Student: Which surface of the target, a ribonuclease P protein component from Katanobacteria, does this nanobody cover?

The target sequence is MLKKQNRLSTKYEFARTKRFGTKYNAAFFYLYCLAPPKYTGPTRLGFVSTANFDKSAVKRNRAKRVLREVFRINFGRIKSGYWAAVYPKPAIKDVKYEDVNTDFNKVLSRLPFAK

The starting nanobody is QVQLQESGGGLVQTGGSLRLSCKASGRGYRILSMAWSRQAPGKQREFVASIFLSTGSTYYSGSVKGRFTVSRDNAKETVYLQMNDLKPEDSAVYYCAADVGDPNNPNSPIEYYWGRGTQVTVSS

Here is the predicted structure of the unmutated complex.
């Protein structure tokens, strides 16, 4: 589990990230990523799943859990100074953790917070 | 709104080939990627393949890698699934799905659309 300092948690953080961040699209997820002005703190990640993704809370929670684990395991490859909000795509329901981790590895070099 | 129409399904013998098509239509959309999933009776739906329309980048499930090829024709907003060396376990309803963005607002949430599916039956 990511430490509290690495969690995007407030309405303000999410709103700024979605409004001013840049959207990046992967096969099984998409994300908004923002380098907030004057922010020098640790990178903060938020994982979001809504009823539009799936009406089942079980499926929403599984999708978030898979994404949290992928980003947690790869956190050492991510720079500080960013806010990111991560959303599952419906196809994530049809794949295993390993597929999502492979997807992350394919897109990492295009993300602004890659080391 | 986006509508997706699959075609090209049918009956084929083991070892044979089929080519599925998925055509998108509608107004006020930008398709970002398209994907194929399949569902056999009594089983969970499983991912087959996907392609990003801007880059042509693809991803395949392990069960079809090397046998299936996904491709695109951006001018026709159509994606194809070429299925070679078909096996009875490939028999399923094949669904097309699309990830769509708003061409006027690049930061809008991605929306998802599904087709009605096309049946593929592989006989022994």
């Amino acid at each position: 589990m990511l430490k509290k300092q690495n969690r995007l948690s407030t309405k303000y953080e999410f709103a700024r990230t979605k409004r001013f961040g840049t959207k990046y699209n992967a096969a099984f997820f998409y994300l908004y990523c923002l380098a907030p002005p004057k922010y020098t703190g640790p990178t903060r990640l938020g994982f979001v799943s809504t009823a539009n993704f799936d009406k089942s809370a079980v499926k929403r929670n599984r999708a978030k859990r898979v994404l949290r684990e992928v980003f947690r395991i790869n956190f050492g490859r991510i720079k500080s100074g960013y806010w990111a909000a991560v959303y599952p795509k419906p196809a994530i329901k049809d794949v295993k953790y390993e597929d999502v981790n492979t997807d992350f590895n394919k897109v990492l070099s295009r993300l602004p917070f890659a080391k | 709104q986006v509508q997706l129409q699959e075609s090209g399904g049918g009956l084929v013998q083991t070892g044979g080939s089929l080519r599925l098509s998925c055509k998108a239509s509608g107004r006020g959309y930008r398709i970002l990627s398209m994907a194929w999933s399949r569902q056999a009776p009594g089983k969970q739906r499983e991912f087959v393949a996907s392609i990003f329309l801007s880059t042509g980048s693809t991803y395949y499930s392990g069960s079809v890698k090397g046998r299936f090829t996904v491709s695109r024709d951006n001018a026709k907003e159509t994606v194809y699934l070429q299925m070679n060396d078909l096996k009875p376990e490939d028999s399923a309803v094949y669904y097309c799905a699309a990830d769509v963005g708003d061409p006027n607002n690049p930061n809008s949430p991605i929306e998802y659309y599904w087709g009605r599916g096309t049946q593929v039956t592989v006989s022994s």

Tutor: It covers strands, loops and flanking helices that mix aromatic side chains with many lysines. Each effect we discuss rests on how a prediction rates the interface, so structures and outcomes alike are computed, not measured. Numbering is sequential along each chain, rather than by an antibody scheme.

Student: What do L32I in CDR1, with D99A and Y112I in CDR3, do?

Tutor: The modelled interaction gets far weaker, with no reliable pose. Binder Leu32 only grazes target Asn25, but binder Asp99 forms a salt bridge with target Lys89, which alanine cannot. Binder Tyr112 lies against target Lys89 and Pro90 and hydrogen-bonds to the Pro88 backbone. Either CDR3 loss could matter.

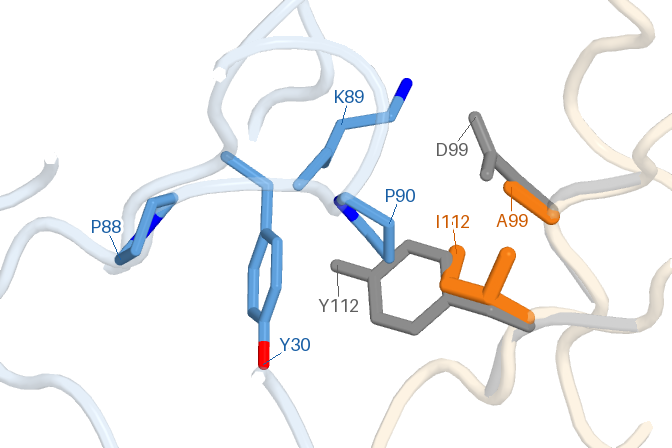
Y112I and D99A overlaid on the earlier pose near target Pro88, Lys89 and Pro90, with old side chains gray, new ones orange and target residues blue. Dashes in these pictures mark polar contacts in a single prediction; a bond that most other predictions lack is treated as absent in the text.

Student: And Y59W in CDR2 with Y112I?

Tutor: This design is far inferior by the score, and its placement is uncertain. Binder Tyr59 rests against target Phe28, Asp99 and Thr102, hydrogen-bonding to that aspartate. Tryptophan is bulkier and lacks the hydroxyl, though Y112I may be responsible.

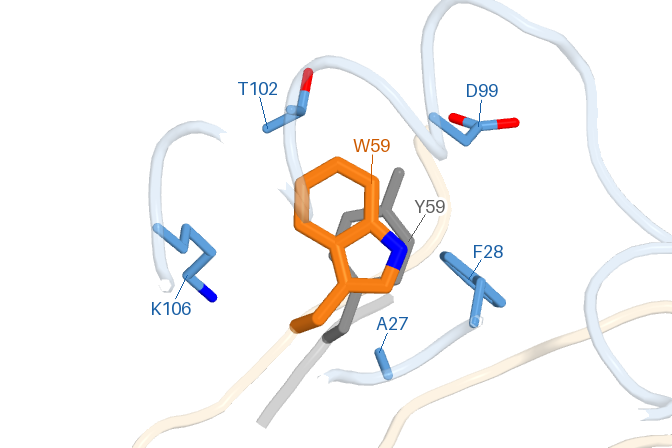
Y59W beside target Phe28, Asp99 and Thr102.

Student: What about F52E in CDR2 and P106L in CDR3?

Tutor: They are predicted to impair binding. Binder Phe52 covers target Asn25, Ala26 and Ala27; glutamate instead pairs with target Arg110. Binder Pro106's backbone bond to target Lys23 gives way to leucine brushing target Tyr32. The salt bridge apparently cannot repay these losses.

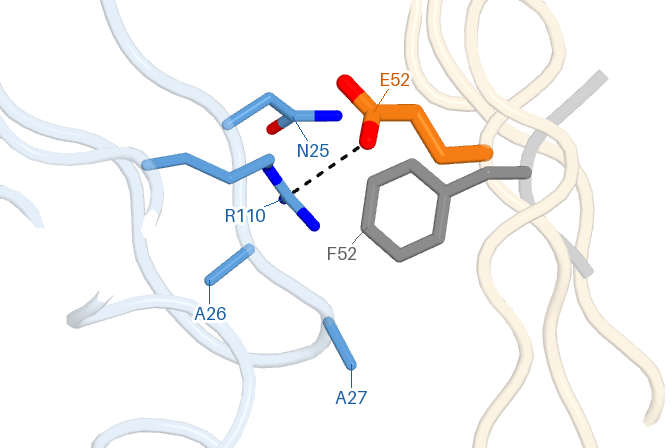
F52E with target Asn25, Ala26, Ala27 and Arg110.

Student: How do L32K and, in CDR3, P109V fare?

Tutor: They underperform badly in silico, leaving no dependable pose. Binder Leu32 and Pro109 hardly touch the target, so contacts explain little. Proline may shape the loop, and lysine may suit this basic surface poorly.

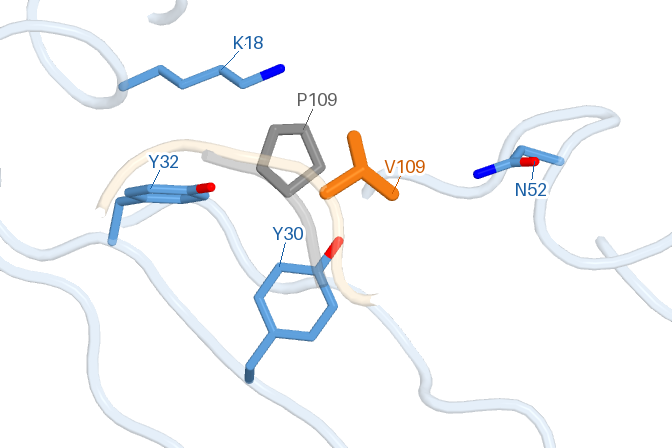
P109V near target Tyr30 and Tyr32.

Student: What happens with Y59K, P106Y and Y112I?

Tutor: The design is predicted to bind far more weakly and cannot be placed reliably. Lysine could pair with target Asp99, but offers no ring to target Phe28. Both CDR3 mutations also alter contacting residues, so the cause is unclear.

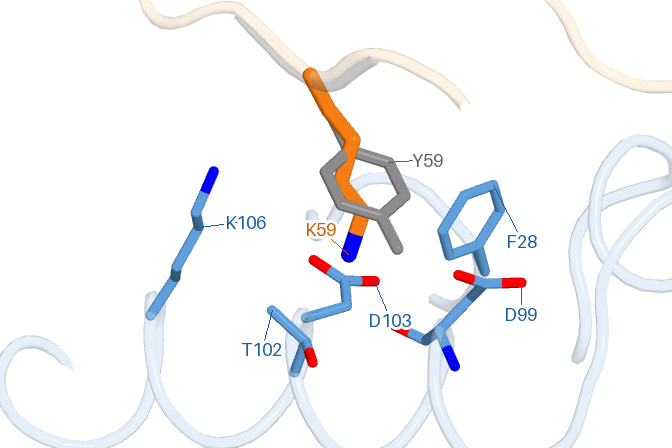
Y59K overlaid on the earlier pose near target Phe28 and Asp99.

Student: And Y59N with N107A in CDR3?

Tutor: The modelled interaction weakens sharply, and the pose is unresolved. Binder Asn107 hydrogen-bonds to the backbone of target Gly21 and leans on target Tyr32. Alanine has no polar side chain, while asparagine at binder position 59 probably falls short of tyrosine's reach.

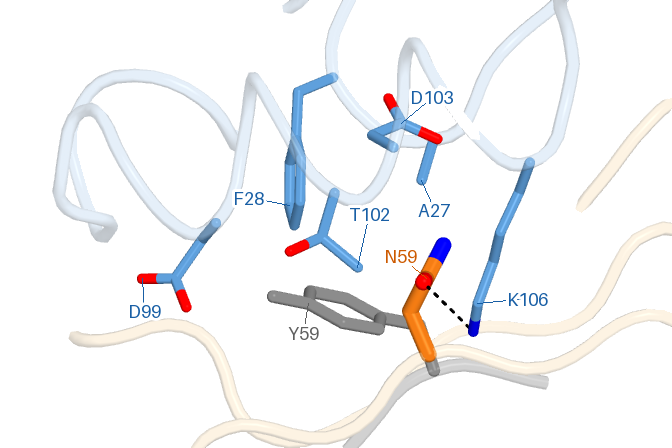
Y59N near target Phe28, Asp99 and Thr102.

Student: What of F52Y, Y59L and, in CDR3, I110L?

Tutor: They are predicted to impair binding severely, with no trustworthy pose. The mutations add a hydroxyl at binder position 52 and reshape binder Ile110, which touches target Lys23, Asn25 and Tyr30. Leucine also cannot reproduce binder Tyr59's hydrogen bond, one plausible cause.

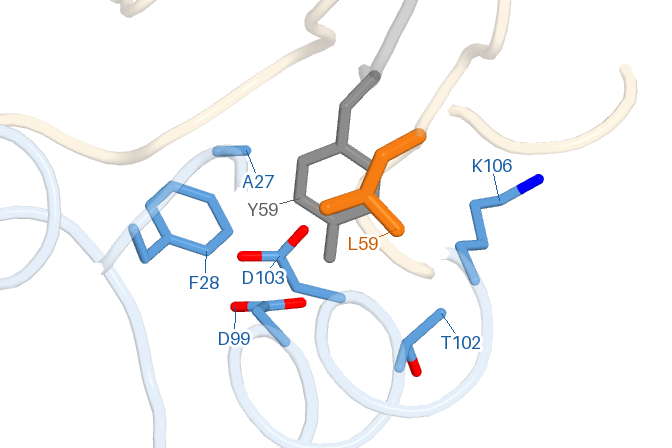
Y59L near target Phe28, Asp99 and Thr102.

Student: How about Y59R with S108P in CDR3?

Tutor: This pair is greatly inferior by the score, again without a settled pose. Binder Ser108 makes backbone hydrogen bonds to target Lys23 and Tyr32, and proline has no backbone NH to donate. Arginine, meanwhile, brings positive charge near target Lys106. Either might disrupt the fit.

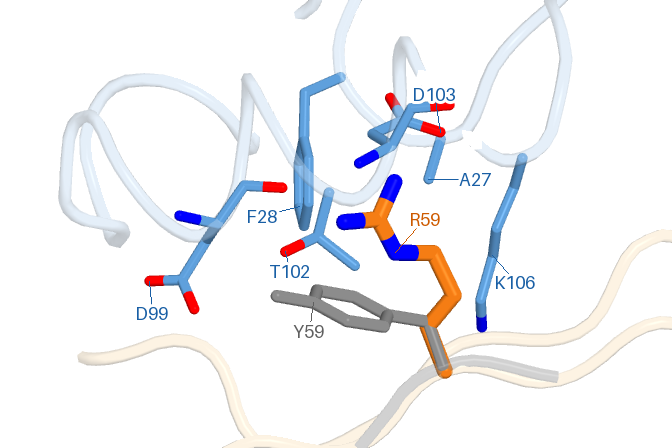
Y59R overlaid on the earlier pose near target Phe28, Asp99 and Lys106.

Student: What do S33Q in CDR1 and G101Q in CDR3 do?

Tutor: They are predicted to improve binding, and this becomes the working design. Binder Ser33 merely skims target Lys89, whereas the longer glutamine nestles against target Ala27 and hydrogen-bonds to its backbone. Binder Gln101 just brushes target Lys23, and binder Phe52 loses target Asn25. The new bond is a likely contributor, though the mutations are not separated.

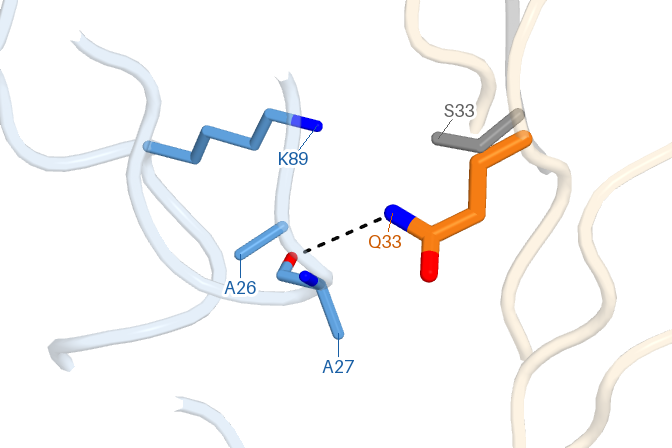
S33Q with target Ala26, Ala27 and Lys89.

Student: And F52L with I110L?

Tutor: The pair outperforms the working design in silico and is carried forward. Binder Leu52 contacts target Asn25 and Ala26 instead of Ala26 and Ala27. Binder Leu110 keeps target Tyr30, loses Lys23 and adds a backbone hydrogen bond to target Asn52. Binder Thr55 gains target Arg110, while framework Arg45 and Phe47 lose packing against target Asp94. This suggests a slight reseating of the binder.

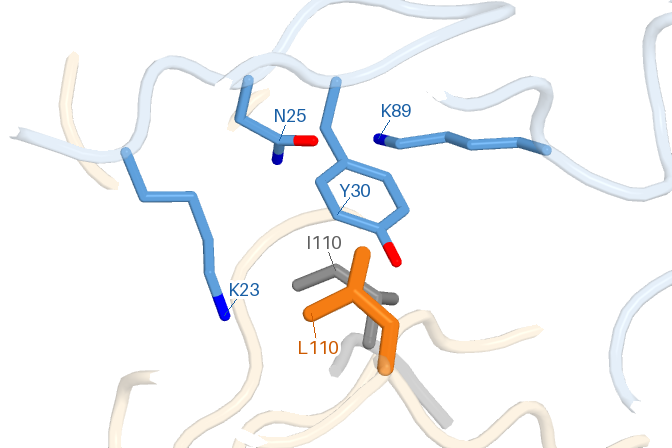
I110L with target Lys23, Asn25 and Tyr30.

Student: What about S50F in CDR2 with P109S?

Tutor: The design is predicted to bind much more weakly, with no credible pose. Binder Ser50 grazes target Ala27, and binder Pro109 grazes target Tyr30 and Asn52. A large ring may not fit, or serine may loosen CDR3.

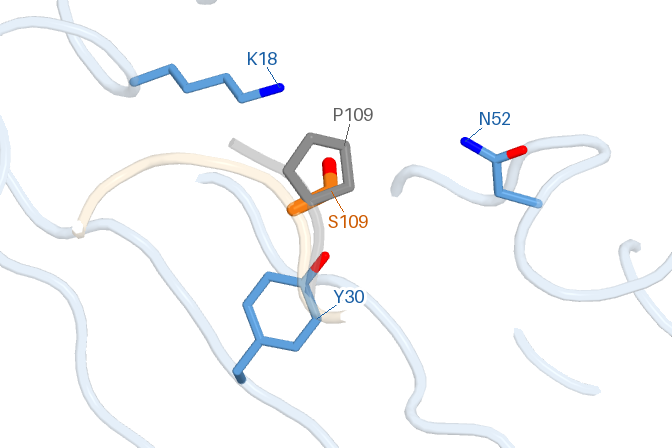
P109S near target Tyr30 and Asn52.

Student: How do S54D and T58V in CDR2 fare with L110M?

Tutor: The modelled interaction gets stronger, so all three join the working design. Binder position 54 has no lasting contact either way, and binder Val58 retains the backbone bond to target Lys106. Binder Met110 stays on target Tyr30 but loses the bond to target Asn52, while binder Leu32 gains a backbone bond to target Asn25. That bond, or added negative charge near a basic target, may help.

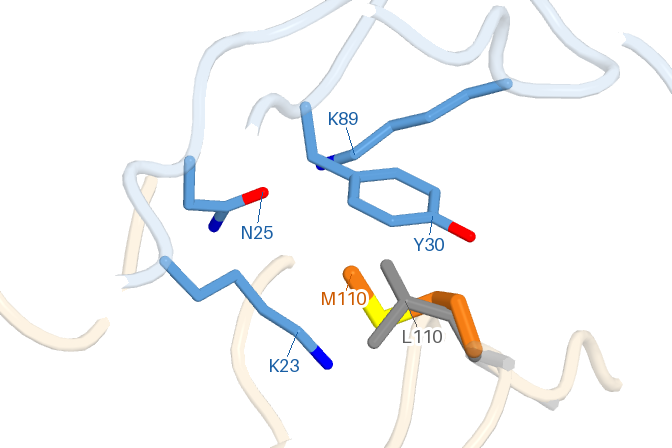
L110M with target Lys23, Asn25 and Tyr30.

Student: And T55D in CDR2 with Y112Q?

Tutor: They underperform heavily in silico, and no pose is convincing. Aspartate might seem suited to binder Thr55's partner, target Arg110, but glutamine removes the ring lying against target Lys89 and Pro90. Neither effect is isolated.

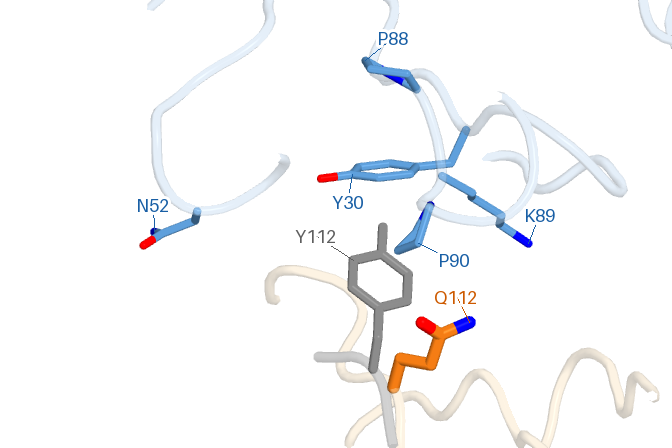
Y112Q near target Lys89 and Pro90.

Student: What do Q101D, S108N and Y112A do?

Tutor: They are predicted to impair binding greatly. Binder Asp101 gains a salt bridge to target Lys23, but binder Asn108 loses serine's backbone bond to that lysine and only skims target Tyr32. Binder Ala112 keeps target Pro90 alone, with binder Met110 picking up target Lys89. Binder Asn107 also loses its bond to the backbone of target Lys18. The new charge pair seems insufficient compensation.

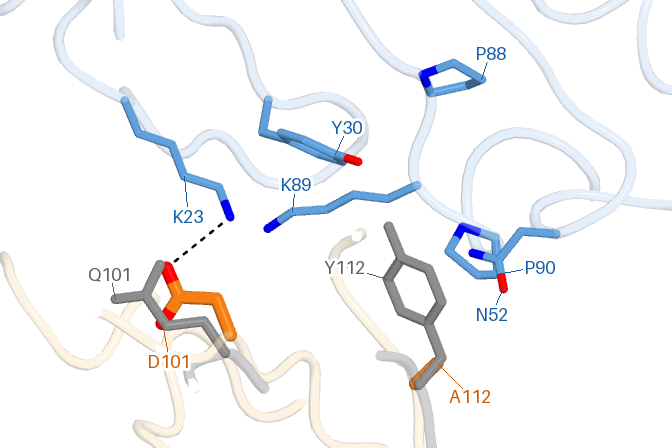
Y112A and Q101D with target Lys23, Lys89 and Pro90.

Student: What about V58A, S108R and Y112A?

Tutor: The modelled interaction gets much weaker, with no reliable placement. Binder Val58 and Ser108 bond through their backbones, which the replacements could still do. Arginine may be repelled by target Lys23, however, and alanine again removes binder Tyr112's ring.

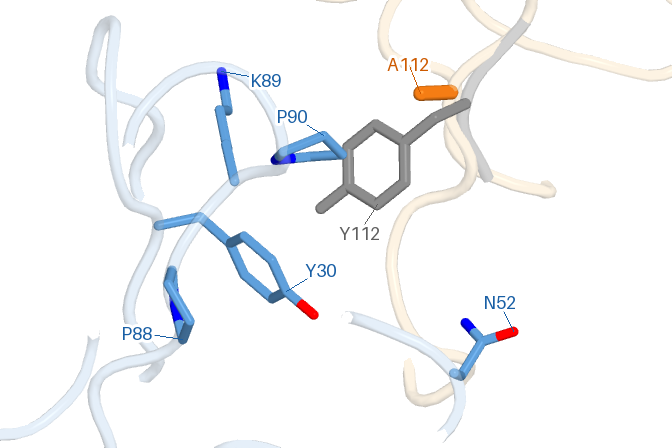
Y112A near target Lys89 and Pro90.

Student: And M110L with Y112Q?

Tutor: The result is far inferior by the score. Binder Leu110 still meets target Tyr30, but binder Gln112 keeps only target Pro90, and binder Asp99 also loses packing against target Lys89. Binder Leu32 and Asn107 lose contacts with target Asn25 and Arg19, respectively, although binder Tyr59 gains target Ala27. Since Leu110 served in an earlier working design, Y112Q is the likelier cause.

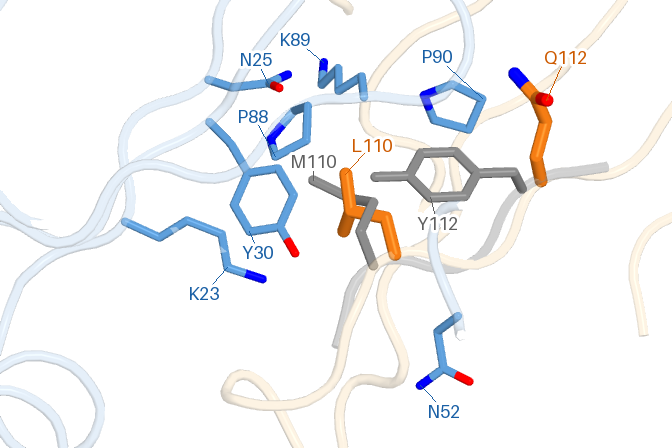
M110L and Y112Q with target Tyr30, Lys89 and Pro90.

Student: How do L52F and V58I fare?

Tutor: This design is predicted to bind far more weakly. Binder Phe52 adds target Ala27 to leucine's contacts, and binder Ile58 keeps the bond to target Lys106. Yet binder Leu32 loses both its bond and its packing with target Asn25, and binder Thr55 loses target Arg110. The extra bulk may displace these neighbors.

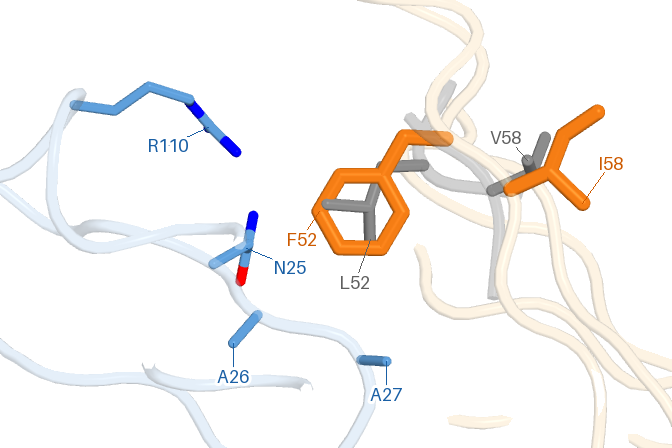
L52F and V58I with target Asn25, Ala26, Ala27 and Arg110.

Student: What of L32Q, S50Y and T55N?

Tutor: They underperform by a wide margin in silico, without a dependable pose. The mutations replace binder Leu32 against target Asn25 and binder Thr55 against target Arg110. Tyrosine, like phenylalanine earlier, may also crowd binder position 50 near target Ala27.

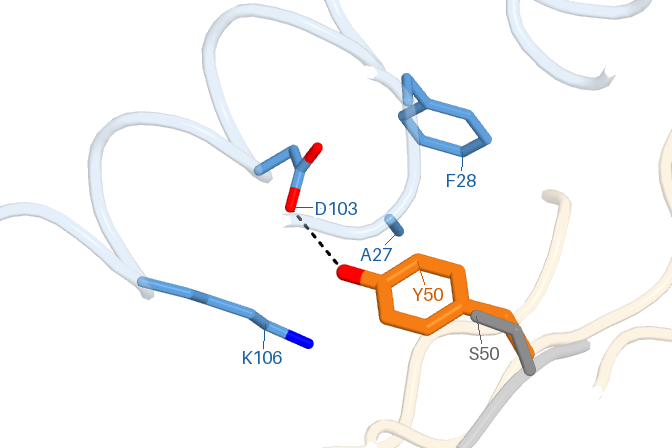
S50Y near target Ala27 and Phe28.

Student: And D54S, P106V and Y112S?

Tutor: The modelled interaction weakens greatly, and the pose is uncertain. The binder loses a negative charge, a rigid proline whose backbone bonds to target Lys23, and the ring against target Lys89 and Pro90. Any could contribute.

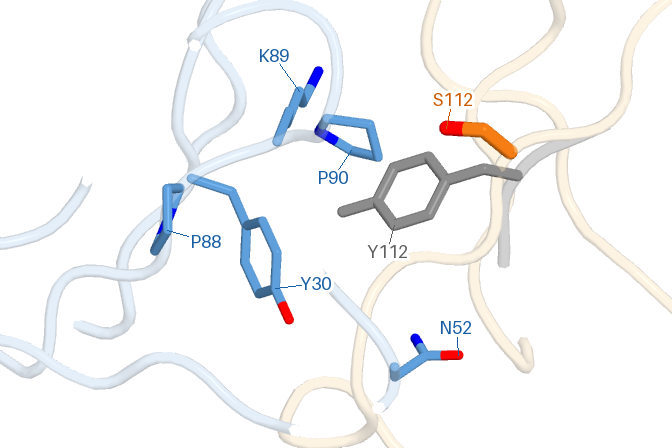
Y112S overlaid on the earlier pose near target Lys89 and Pro90.

Student: Which design is best overall?

Tutor: The one carrying S33Q, F52L, S54D, T58V, G101Q and I110M. It is predicted to bind far more tightly than the start, with a confidently modelled interface.

Its sequence is QVQLQESGGGLVQTGGSLRLSCKASGRGYRILQMAWSRQAPGKQREFVASILLDTGSVYYSGSVKGRFTVSRDNAKETVYLQMNDLKPEDSAVYYCAADVQDPNNPNSPMEYYWGRGTQVTVSS

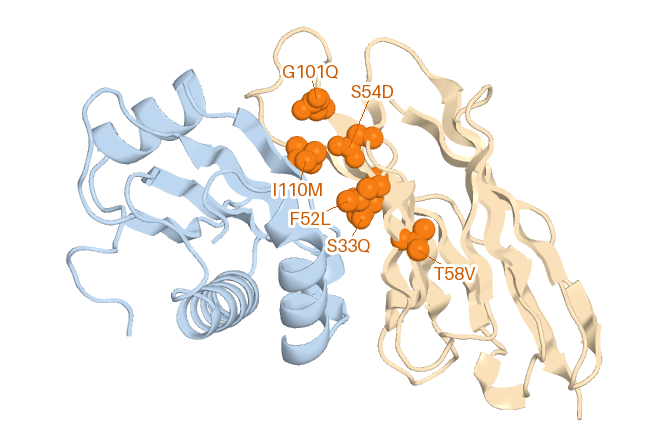
The final complex, target pale blue and binder pale orange, with side chains that differ from the start as orange spheres.

Student: So what does this target want from a binder?

Tutor: The predictions favor tyrosine at binder position 59, against target Phe28 and Asp99, and at 112, against target Lys89 and Pro90. Every design replacing either does much worse, though always alongside other mutations. The best design also keeps salt bridges from binder Asp99 to target Lys89 and binder Arg45 to target Asp94, with binder Phe47 against target Phe28 and Val95.

Along target Asn25 to Ala27, the predictions favor leucines at binder positions 32 and 52 and a hydrogen-bonding glutamine at 33. They favor methionine or leucine at binder position 110 against target Tyr30, and an intact binder Pro106 to Pro109 stretch supporting hydrogen bonds to target Lys18, Arg19, Lys23 and Tyr32. They argue against large rings at binder position 50, extra bulk at 52 and 58 together, and new salt bridges that come at the cost of existing packing and backbone bonds.